# Mutating a nanobody against RidA

The target is the enamine deaminase RidA from Paraglaciecola hydrolytica.

Target sequence: MLAEGVTFYPHSNPNLPFSTATQVGNIVYLSGQIGDKDGMLSSDMATQAHQVMLNIQAATKATGVTMADIFKCTVMIDDMAQWKAFSDIYITYFDKTTLPARSAFGADGLAMNAMFEVECMAYKAQ

Starting nanobody, numbered sequentially rather than by an antibody scheme: QVQLVESGGGLVQAGGSLRLSCAASRSDVDIKLMGWYRQAPGKQRELVADIISDGSTYYADSVKGRFTIARDNAKNTAYLQMNSLKPEDTAVYYCNAILGGPGDGSLWGQGTQVTVSS

Folding the sequences together gives this model.
Amino acid sequence: MLAEGVTFYPHSNPNLPFSTATQVGNIVYLSGQIGDKDGMLSSDMATQAHQVMLNIQAATKATGVTMADIFKCTVMIDDMAQWKAFSDIYITYFDKTTLPARSAFGADGLAMNAMFEVECMAYKAQ
Amino acid sequence: QVQLVESGGGLVQAGGSLRLSCAASRSDVDIKLMGWYRQAPGKQRELVADIISDGSTYYADSVKGRFTIARDNAKNTAYLQMNSLKPEDTAVYYCNAILGGPGDGSLWGQGTQVTVSS
């Protein structure tokens, strides 16, 4: 039975235990992204930071929204010493006059030993 | 409007080389990623190689060691050097660029035919 009033955007890999996103009304809830590409993570911090944001951008396209529609992100960082360096890259993926609301905090371990994980929500006008 | 202008395709014998170019029509836009996909008749479009603005590269397994991607960030131009070409590399090659910031969009070139004869 499908939940009425919820749209599910399935992940292309059916073995993963989550959707790419879900939508309730005008709010799209994007799953958290890490900076992997083709199942691999770079050892370079800047490369992982760019790739996590590119993966979020791909998820926005898969759900019919854009980066400009994102209004809230949560950033999980393995090493908080990298907060500023990550943020300097992160901000270049948004219009600096309309930045999303954001929390950022340290996490003791992320999937695949990633340096960053980012979860965002977007508004989708009907 | 930002457009991608592609060049460099053609017909080549197996073992030969080609160099593809892809230039954005503006140098003042933030392009986060540039790369190539290819599509052979009856097959789905597949990623060949791409390069992030920080210089980090990705190659599909089928082209590793034979193809090299580079970009000139000042000109928003990417180059794909294709060496040791095989008949299996025959496809239409499409340049792709991903914009950041206010211009967050995906751009595609018109496609360039690459034909590798035996």
């Amino acid at each position: 039975m499908l939940a009425e009033g919820v749209t599910f955007y399935p992940h292309s890999n059916p073995n993963l235990p989550f959707s790419t996103a879900t939508q309730v009304g005008n709010i799209v809830y994007l799953s958290g992204q890490i900076g992997d590409k083709d199942g691999m993570l770079s050892s370079d911090m800047a490369t992982q930071a760019h790739q996590v944001m590119l993966n979020i951008q791909a998820a926005t396209k898969a759900t019919g929204v854009t980066m400009a529609d994102i209004f809230k992100c949560t950033v999980m960082i393995d090493d908080m010493a990298q907060w500023k360096a990550f943020s300097d890259i992160y901000i270049t993926y948004f219009d600096k006059t309309t930045l999303p609301a954001r929390s950022a905090f340290g996490a003791d371990g992320l999937a695949m030993n990633a340096m960053f994980e980012v979860e965002c929500m977007a508004y989708k006008a009907q | 409007q930002v457009q991608l202008v592609e060049s460099g395709g053609g017909l080549v014998q197996a073992g030969g080389s080609l160099r593809l170019s892809c230039a954005a029509s503006r140098s003042d836009v933030d392009i986060k990623l540039m790369g190539w996909y290819r599509q052979a008749p009856g097959k789905q479009r597949e990623l060949v190689a791409d390069i992030i603005s920080d210089g980090s590269t990705y190659y599909a397994d089928s082209v590793k060691g034979r193809f090299t991607i580079a970009r000139d960030n000042a000109k928003n131009t990417a180059y794909l050097q294709m060496n040791s070409l095989k008949p299996e590399d025959t496809a239409v090659y499409y340049c792709n660029a991903i914009l950041g910031g206010p211009g967050d969009g995906s751009l595609w070139g018109q496609g360039t035919q690459v034909t590798v004869s035996s």

All structures and binding outcomes here are computer predictions, not laboratory measurements.

## 1. S106V

What does S106V, in the binder's CDR3, do to the complex?

Predicted binding is much weaker, so the starting sequence remains the working design. Ser106 only grazes target Lys61, yet with valine the nanobody has no reliable placement. A branched, nonpolar side chain may suit this loop poorly, but so slight a contact does not explain the loss.

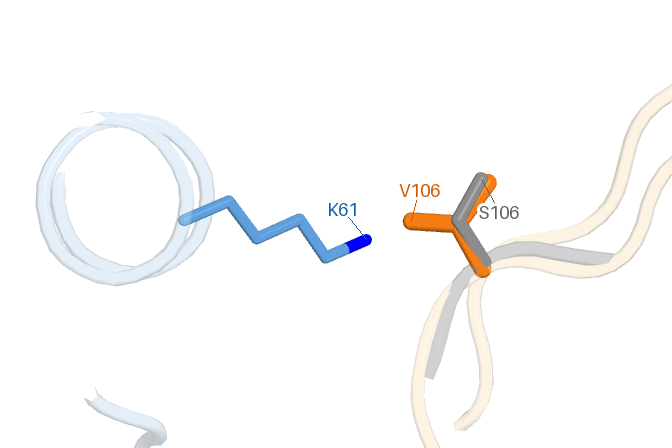
S106V, overlaid on the earlier pose near target Lys61, with the old side chain gray, the new one orange and target residues blue. Only one of the repeated predictions is pictured each time, with dashes for its possible hydrogen bonds; the description keeps to bonds found in a majority of the models.

## 2. P102M

How does the CDR3 mutation P102M fare?

It scores far below the working design and is dropped. Pro102 rests against target Asp95, whereas the methionine variant cannot be placed with confidence. Proline's ring restricts the backbone, and flexible methionine may let the loop lose its shape.

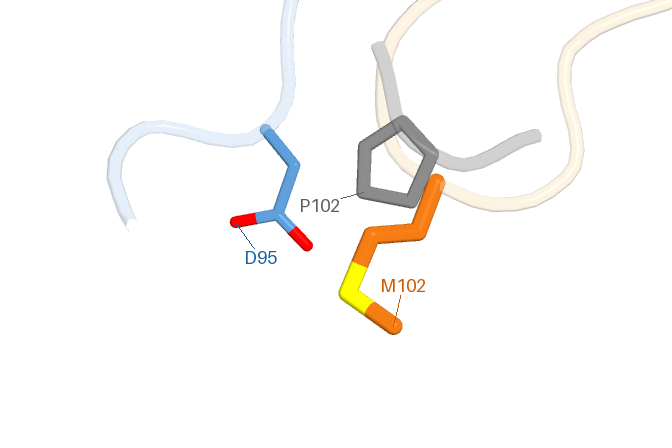
P102M beside target Asp95.

## 3. P102S

What if P102S puts a small, polar residue at the same position?

The variant is inferior by the score, though less so than P102M, and proline stays. Packing against target Asp95 again gives way to an uncertain binding mode. Serine may suit an acidic neighbor better than methionine does, while still lacking proline's rigidity.

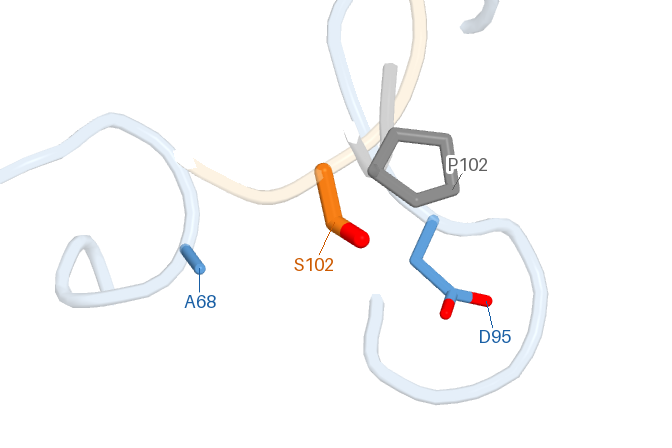
P102S with target Ala68 and Asp95.

## 4. S53D+L99V+G101K

What follows from S53D+L99V+G101K, spanning CDR2 and CDR3?

The set is predicted to destabilize the complex greatly and is discarded. Beforehand, Ser53 brushes target His50, Leu99's backbone hydrogen-bonds to target Gln57, and Gly101 forms a backbone-to-backbone hydrogen bond with target Thr92. Afterward, no dependable arrangement emerges. Lysine could crowd that close backbone approach, but the three effects cannot be separated.

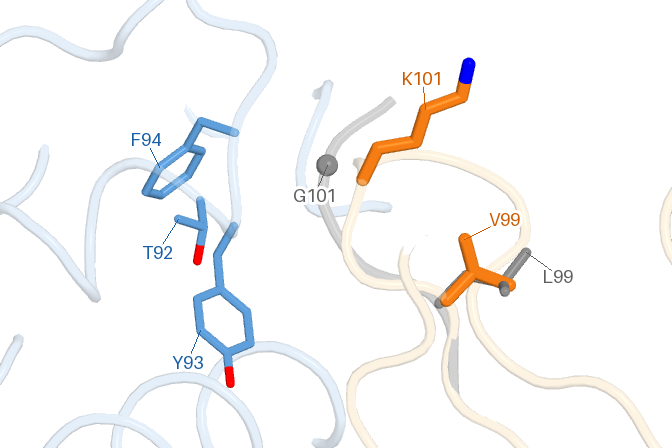
G101K and L99V, overlaid on the earlier pose, with target Thr92, Tyr93 and Phe94.

## 5. S56G

What happens when S56G removes a CDR2 side chain?

Predicted binding is stronger, and this variant becomes the working design. Ser56 packs against target Thr47, which Gly56 only skims. Reduced contact does not explain the gain; perhaps glycine lets the CDR2 turn adopt a more comfortable backbone shape.

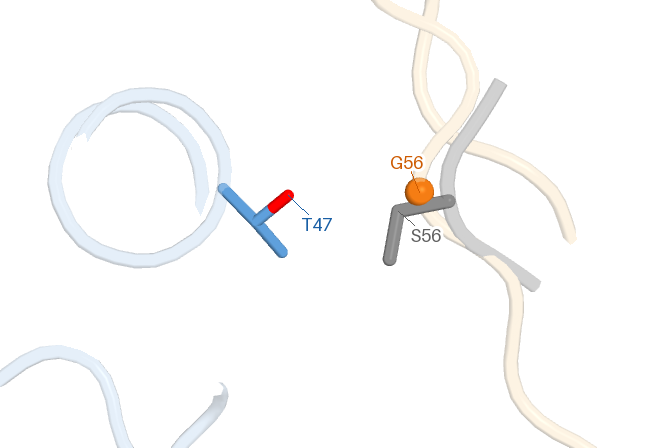
S56G next to target Thr47.

## 6. P102Y

How does CDR3 respond to the aromatic ring of P102Y?

The variant scores far below the working design and is set aside. Proline lies against target Asp95, while tyrosine leaves the nanobody's position unresolved. Three chemically different replacements have now lost to proline, suggesting that its compact, constrained ring is what matters.

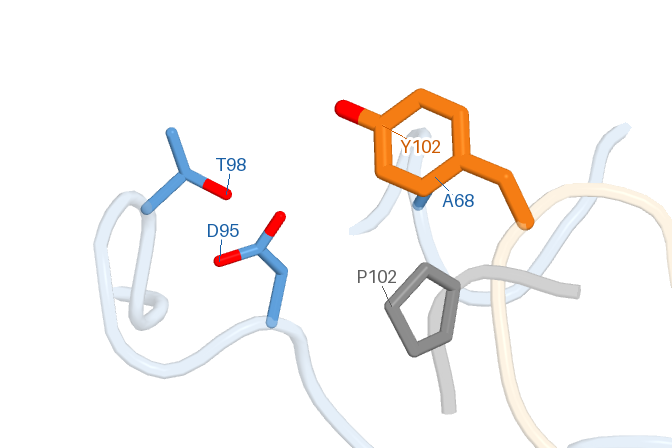
P102Y with target Ala68, Asp95 and Thr98.

## 7. L33F+G100M+G105D

What is the effect of enlarging residues in CDR1 and CDR3 with L33F+G100M+G105D?

Predicted binding is much weaker, and none is kept. Leu33 lightly touches target Lys37, Gly100 has no consistent partner, and Gly105 grazes target Gln57 and Lys61. The variant has no trustworthy placement. Added bulk or lost glycine flexibility could be responsible, but these faint contacts single out no mutation.

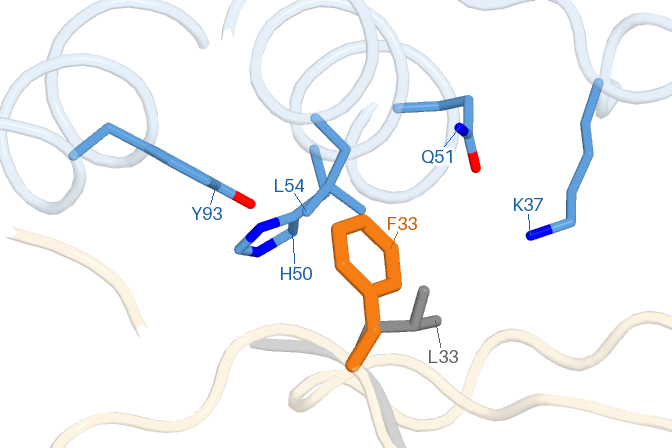
L33F, overlaid on the earlier pose, with target Lys37, His50, Gln51, Leu54 and Tyr93.

## 8. G101D

Where does G101D, which adds an acid to CDR3, stand against the working design?

It is far inferior by the score, so glycine stays. In the working design, Gly101 skims target Thr92, Tyr93 and Phe94; with aspartate, the binding mode is uncertain. There may be little room for a side chain here, particularly a charged one beside aromatic residues.

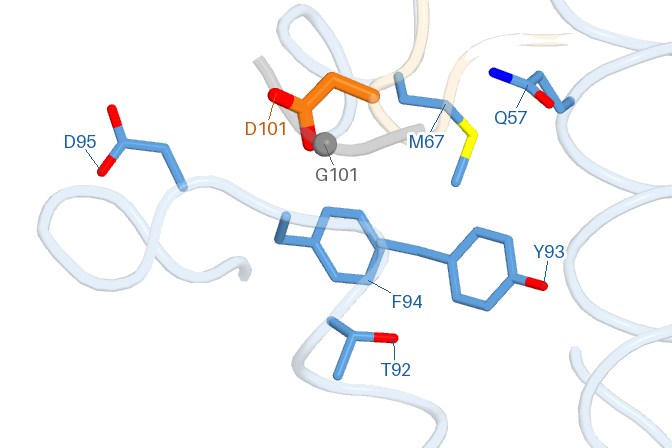
G101D, overlaid on the earlier pose, with target Gln57, Met67 and Thr92 through Asp95.

## 9. D30N+Y58Q+D104G

What does D30N+Y58Q+D104G, one mutation in each CDR, produce?

The combination is predicted to stabilize the complex and becomes the working design. Asn30 loses Asp30's faint contact with target Thr92. Tyr58 lies against target Lys37 and Asp38, hydrogen-bonding to the latter, whereas Gln58 rests on target Thr47. Asp104 packs against target Met67 and hydrogen-bonds to its backbone; Gly104 instead uses its own backbone to bond with target Lys61.

Other contacts shift too. Binder framework residue Leu47 meets target Lys37, Gly101's backbone bonds to target Gln57, and Pro102 moves from target Asp95 to Phe94. Binder Lys32 and Ile52 lose packing against target Thr92 and Leu54, respectively. Removing two negative charges and loosening CDR3 may let the interface resettle, though no single mutation can be credited.

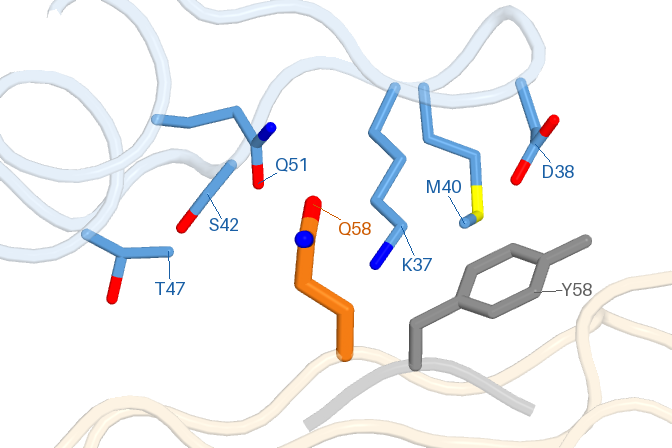
Y58Q among target Lys37, Asp38, Met40, Ser42, Thr47 and Gln51.

## 10. S53L+G101R+P102A

How does S53L+G101R+P102A, in CDR2 and CDR3, compare?

It scores far below the working design and is not retained. Ser53 just reaches target His50, Gly101's backbone bonds to target Gln57, and Pro102 sits against target Ala68 and Phe94. The variant cannot be positioned reliably. The loss fits earlier results at binder positions 101 and 102, although Leu53 may contribute.

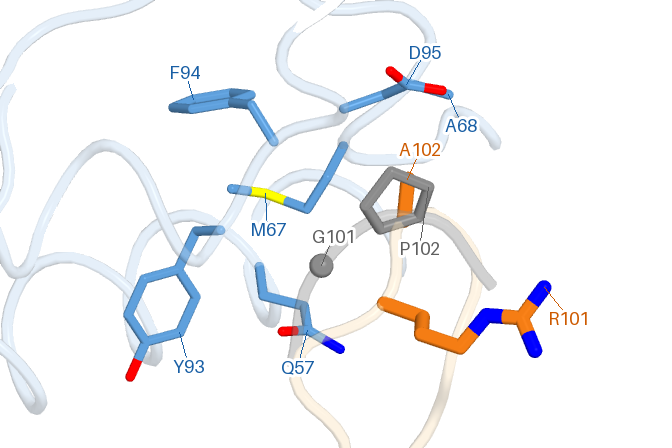
P102A and G101R with target Gln57, Met67, Ala68 and Tyr93 through Asp95.

## 11. D54Y+G56S+Y59F

What comes of changing CDR2 with D54Y+G56S+Y59F?

Much weaker predicted binding results, leaving the working design unchanged. Asp54 hydrogen-bonds to target His50, while Gly56 and Tyr59 brush target Thr47 and Met40, respectively. No clear binding mode survives the mutations. Removing the carboxylate and undoing the favorable S56G are both plausible costs, but their shares are unknown.

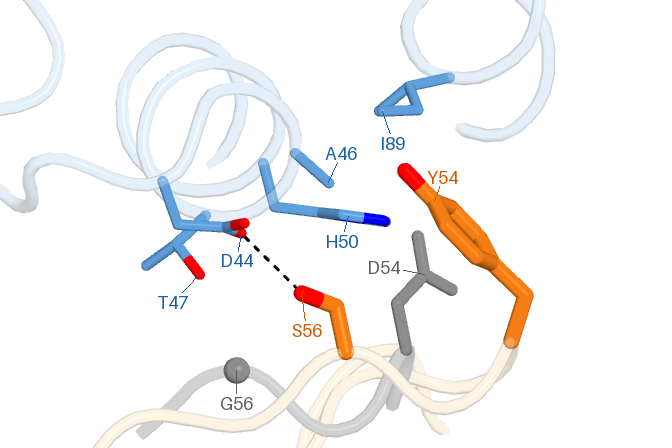
D54Y and G56S with target Asp44, Ala46, Thr47, His50 and Ile89.

## 12. D54E

What if D54E lengthens that CDR2 acid by one carbon?

This variant is superior by the score and becomes the working design. Glu54 keeps the hydrogen bond to target His50 and now also packs against it, while binder Ile98 gains packing against target Leu54. The extra methylene probably lets the side chain lie along the histidine while preserving the polar interaction.

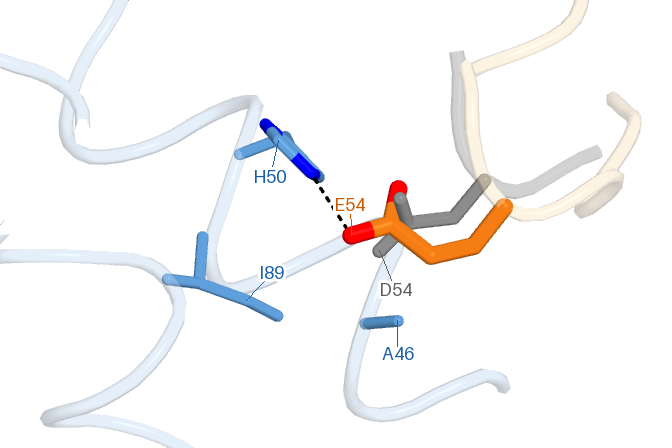
D54E with target Ala46, His50 and Ile89.

## 13. Q58D

What does another CDR2 acid, from Q58D, do?

It is predicted to destabilize the complex severely, so glutamine is retained. Gln58 lies against target Ser42 and Thr47, but the aspartate variant has no dependable placement. Aspartate may be too short to reach them, and its charge may be unwelcome in a region containing target Asp38 and Asp44.

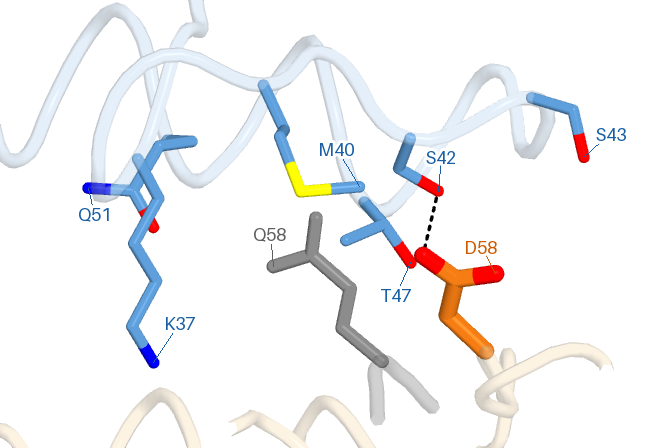
Q58D with target Lys37, Met40, Ser42, Ser43, Thr47 and Gln51.

## 14. I98L+P102G+G103L

How does the CDR3 combination I98L+P102G+G103L perform?

Predicted binding is far weaker, and the set is dropped. Ile98 packs against target Leu54, Pro102 meets target Ala68 and Phe94, and Gly103 has no lasting contact. The variant's position is uncertain. Trading rigid proline for flexible glycine is a likely cost, though either new leucine could also disturb the loop.

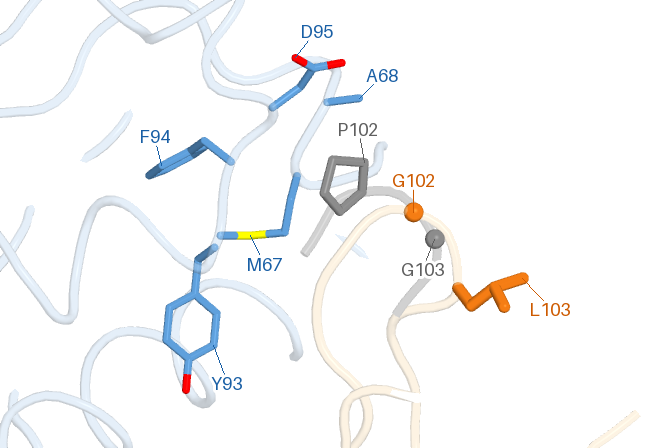
P102G and G103L with target Met67, Ala68 and Tyr93 through Asp95.

## 15. K32H+Q58S+G100F

What results from K32H+Q58S+G100F, across all three CDRs?

The variant scores far below the working design, which stands. Lys32 hydrogen-bonds to target Thr92 and lies along Tyr93, Gln58 meets target Ser42 and Thr47, and Gly100 grazes target Gln57 and Tyr93. The mutated nanobody cannot be placed confidently. Histidine and serine may lack the reach, and phenylalanine may crowd the interface, but none is tested alone.

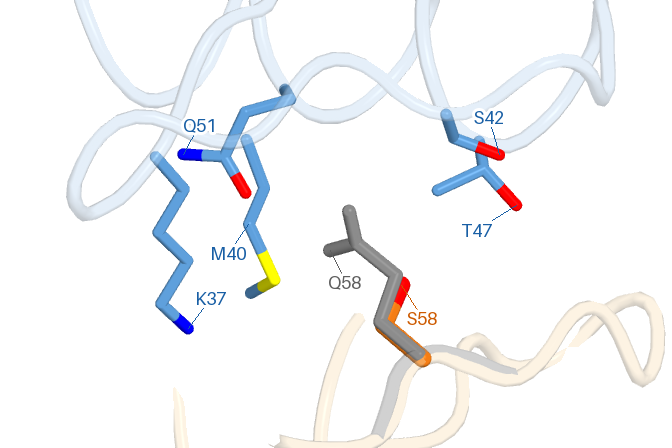
Q58S, overlaid on the earlier pose, with target Lys37, Met40, Ser42, Thr47 and Gln51.

## What the predictions favor

The best design is variant 12, which carries D30N+D54E+S56G+Y58Q+D104G. It scores far above the start, and its interface is predicted with confidence.

Final sequence: QVQLVESGGGLVQAGGSLRLSCAASRSDVNIKLMGWYRQAPGKQRELVADIISEGGTQYADSVKGRFTIARDNAKNTAYLQMNSLKPEDTAVYYCNAILGGPGGGSLWGQGTQVTVSS

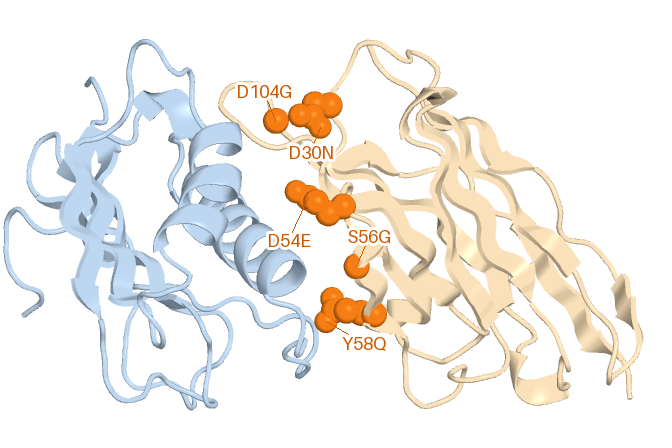
The final complex, with the target pale blue, the binder pale orange and side chains that differ from the start as orange spheres.

In CDR2, the predictions favor an acid with glutamate's reach at position 54, facing target His50, and glycine over serine at 56. Neutral Gln58 fits against target Ser42 and Thr47, where aspartate fares poorly. Binder Asp50 forms a salt bridge with target Lys37, and Ile52 covers target Ala46, Thr47 and His50, although neither position is varied.

Nonpolar side chains supply further modelled packing: binder Leu33 and Ile98 against target Leu54, and binder Leu47 against target Lys37. Binder Lys32 offers a long side chain that bonds to target Thr92 and rests on Tyr93. None of these is tested individually.

In CDR3, the predictions favor backbone hydrogen bonds from Leu99 and Gly101 to target Gln57, with Pro102 against target Ala68 and Phe94. They argue against replacing that proline, putting a charged side chain at 101, or using valine at 106. Bulky replacements for the loop's glycines at 100 and 103 also look risky, though that evidence comes only from combined mutations.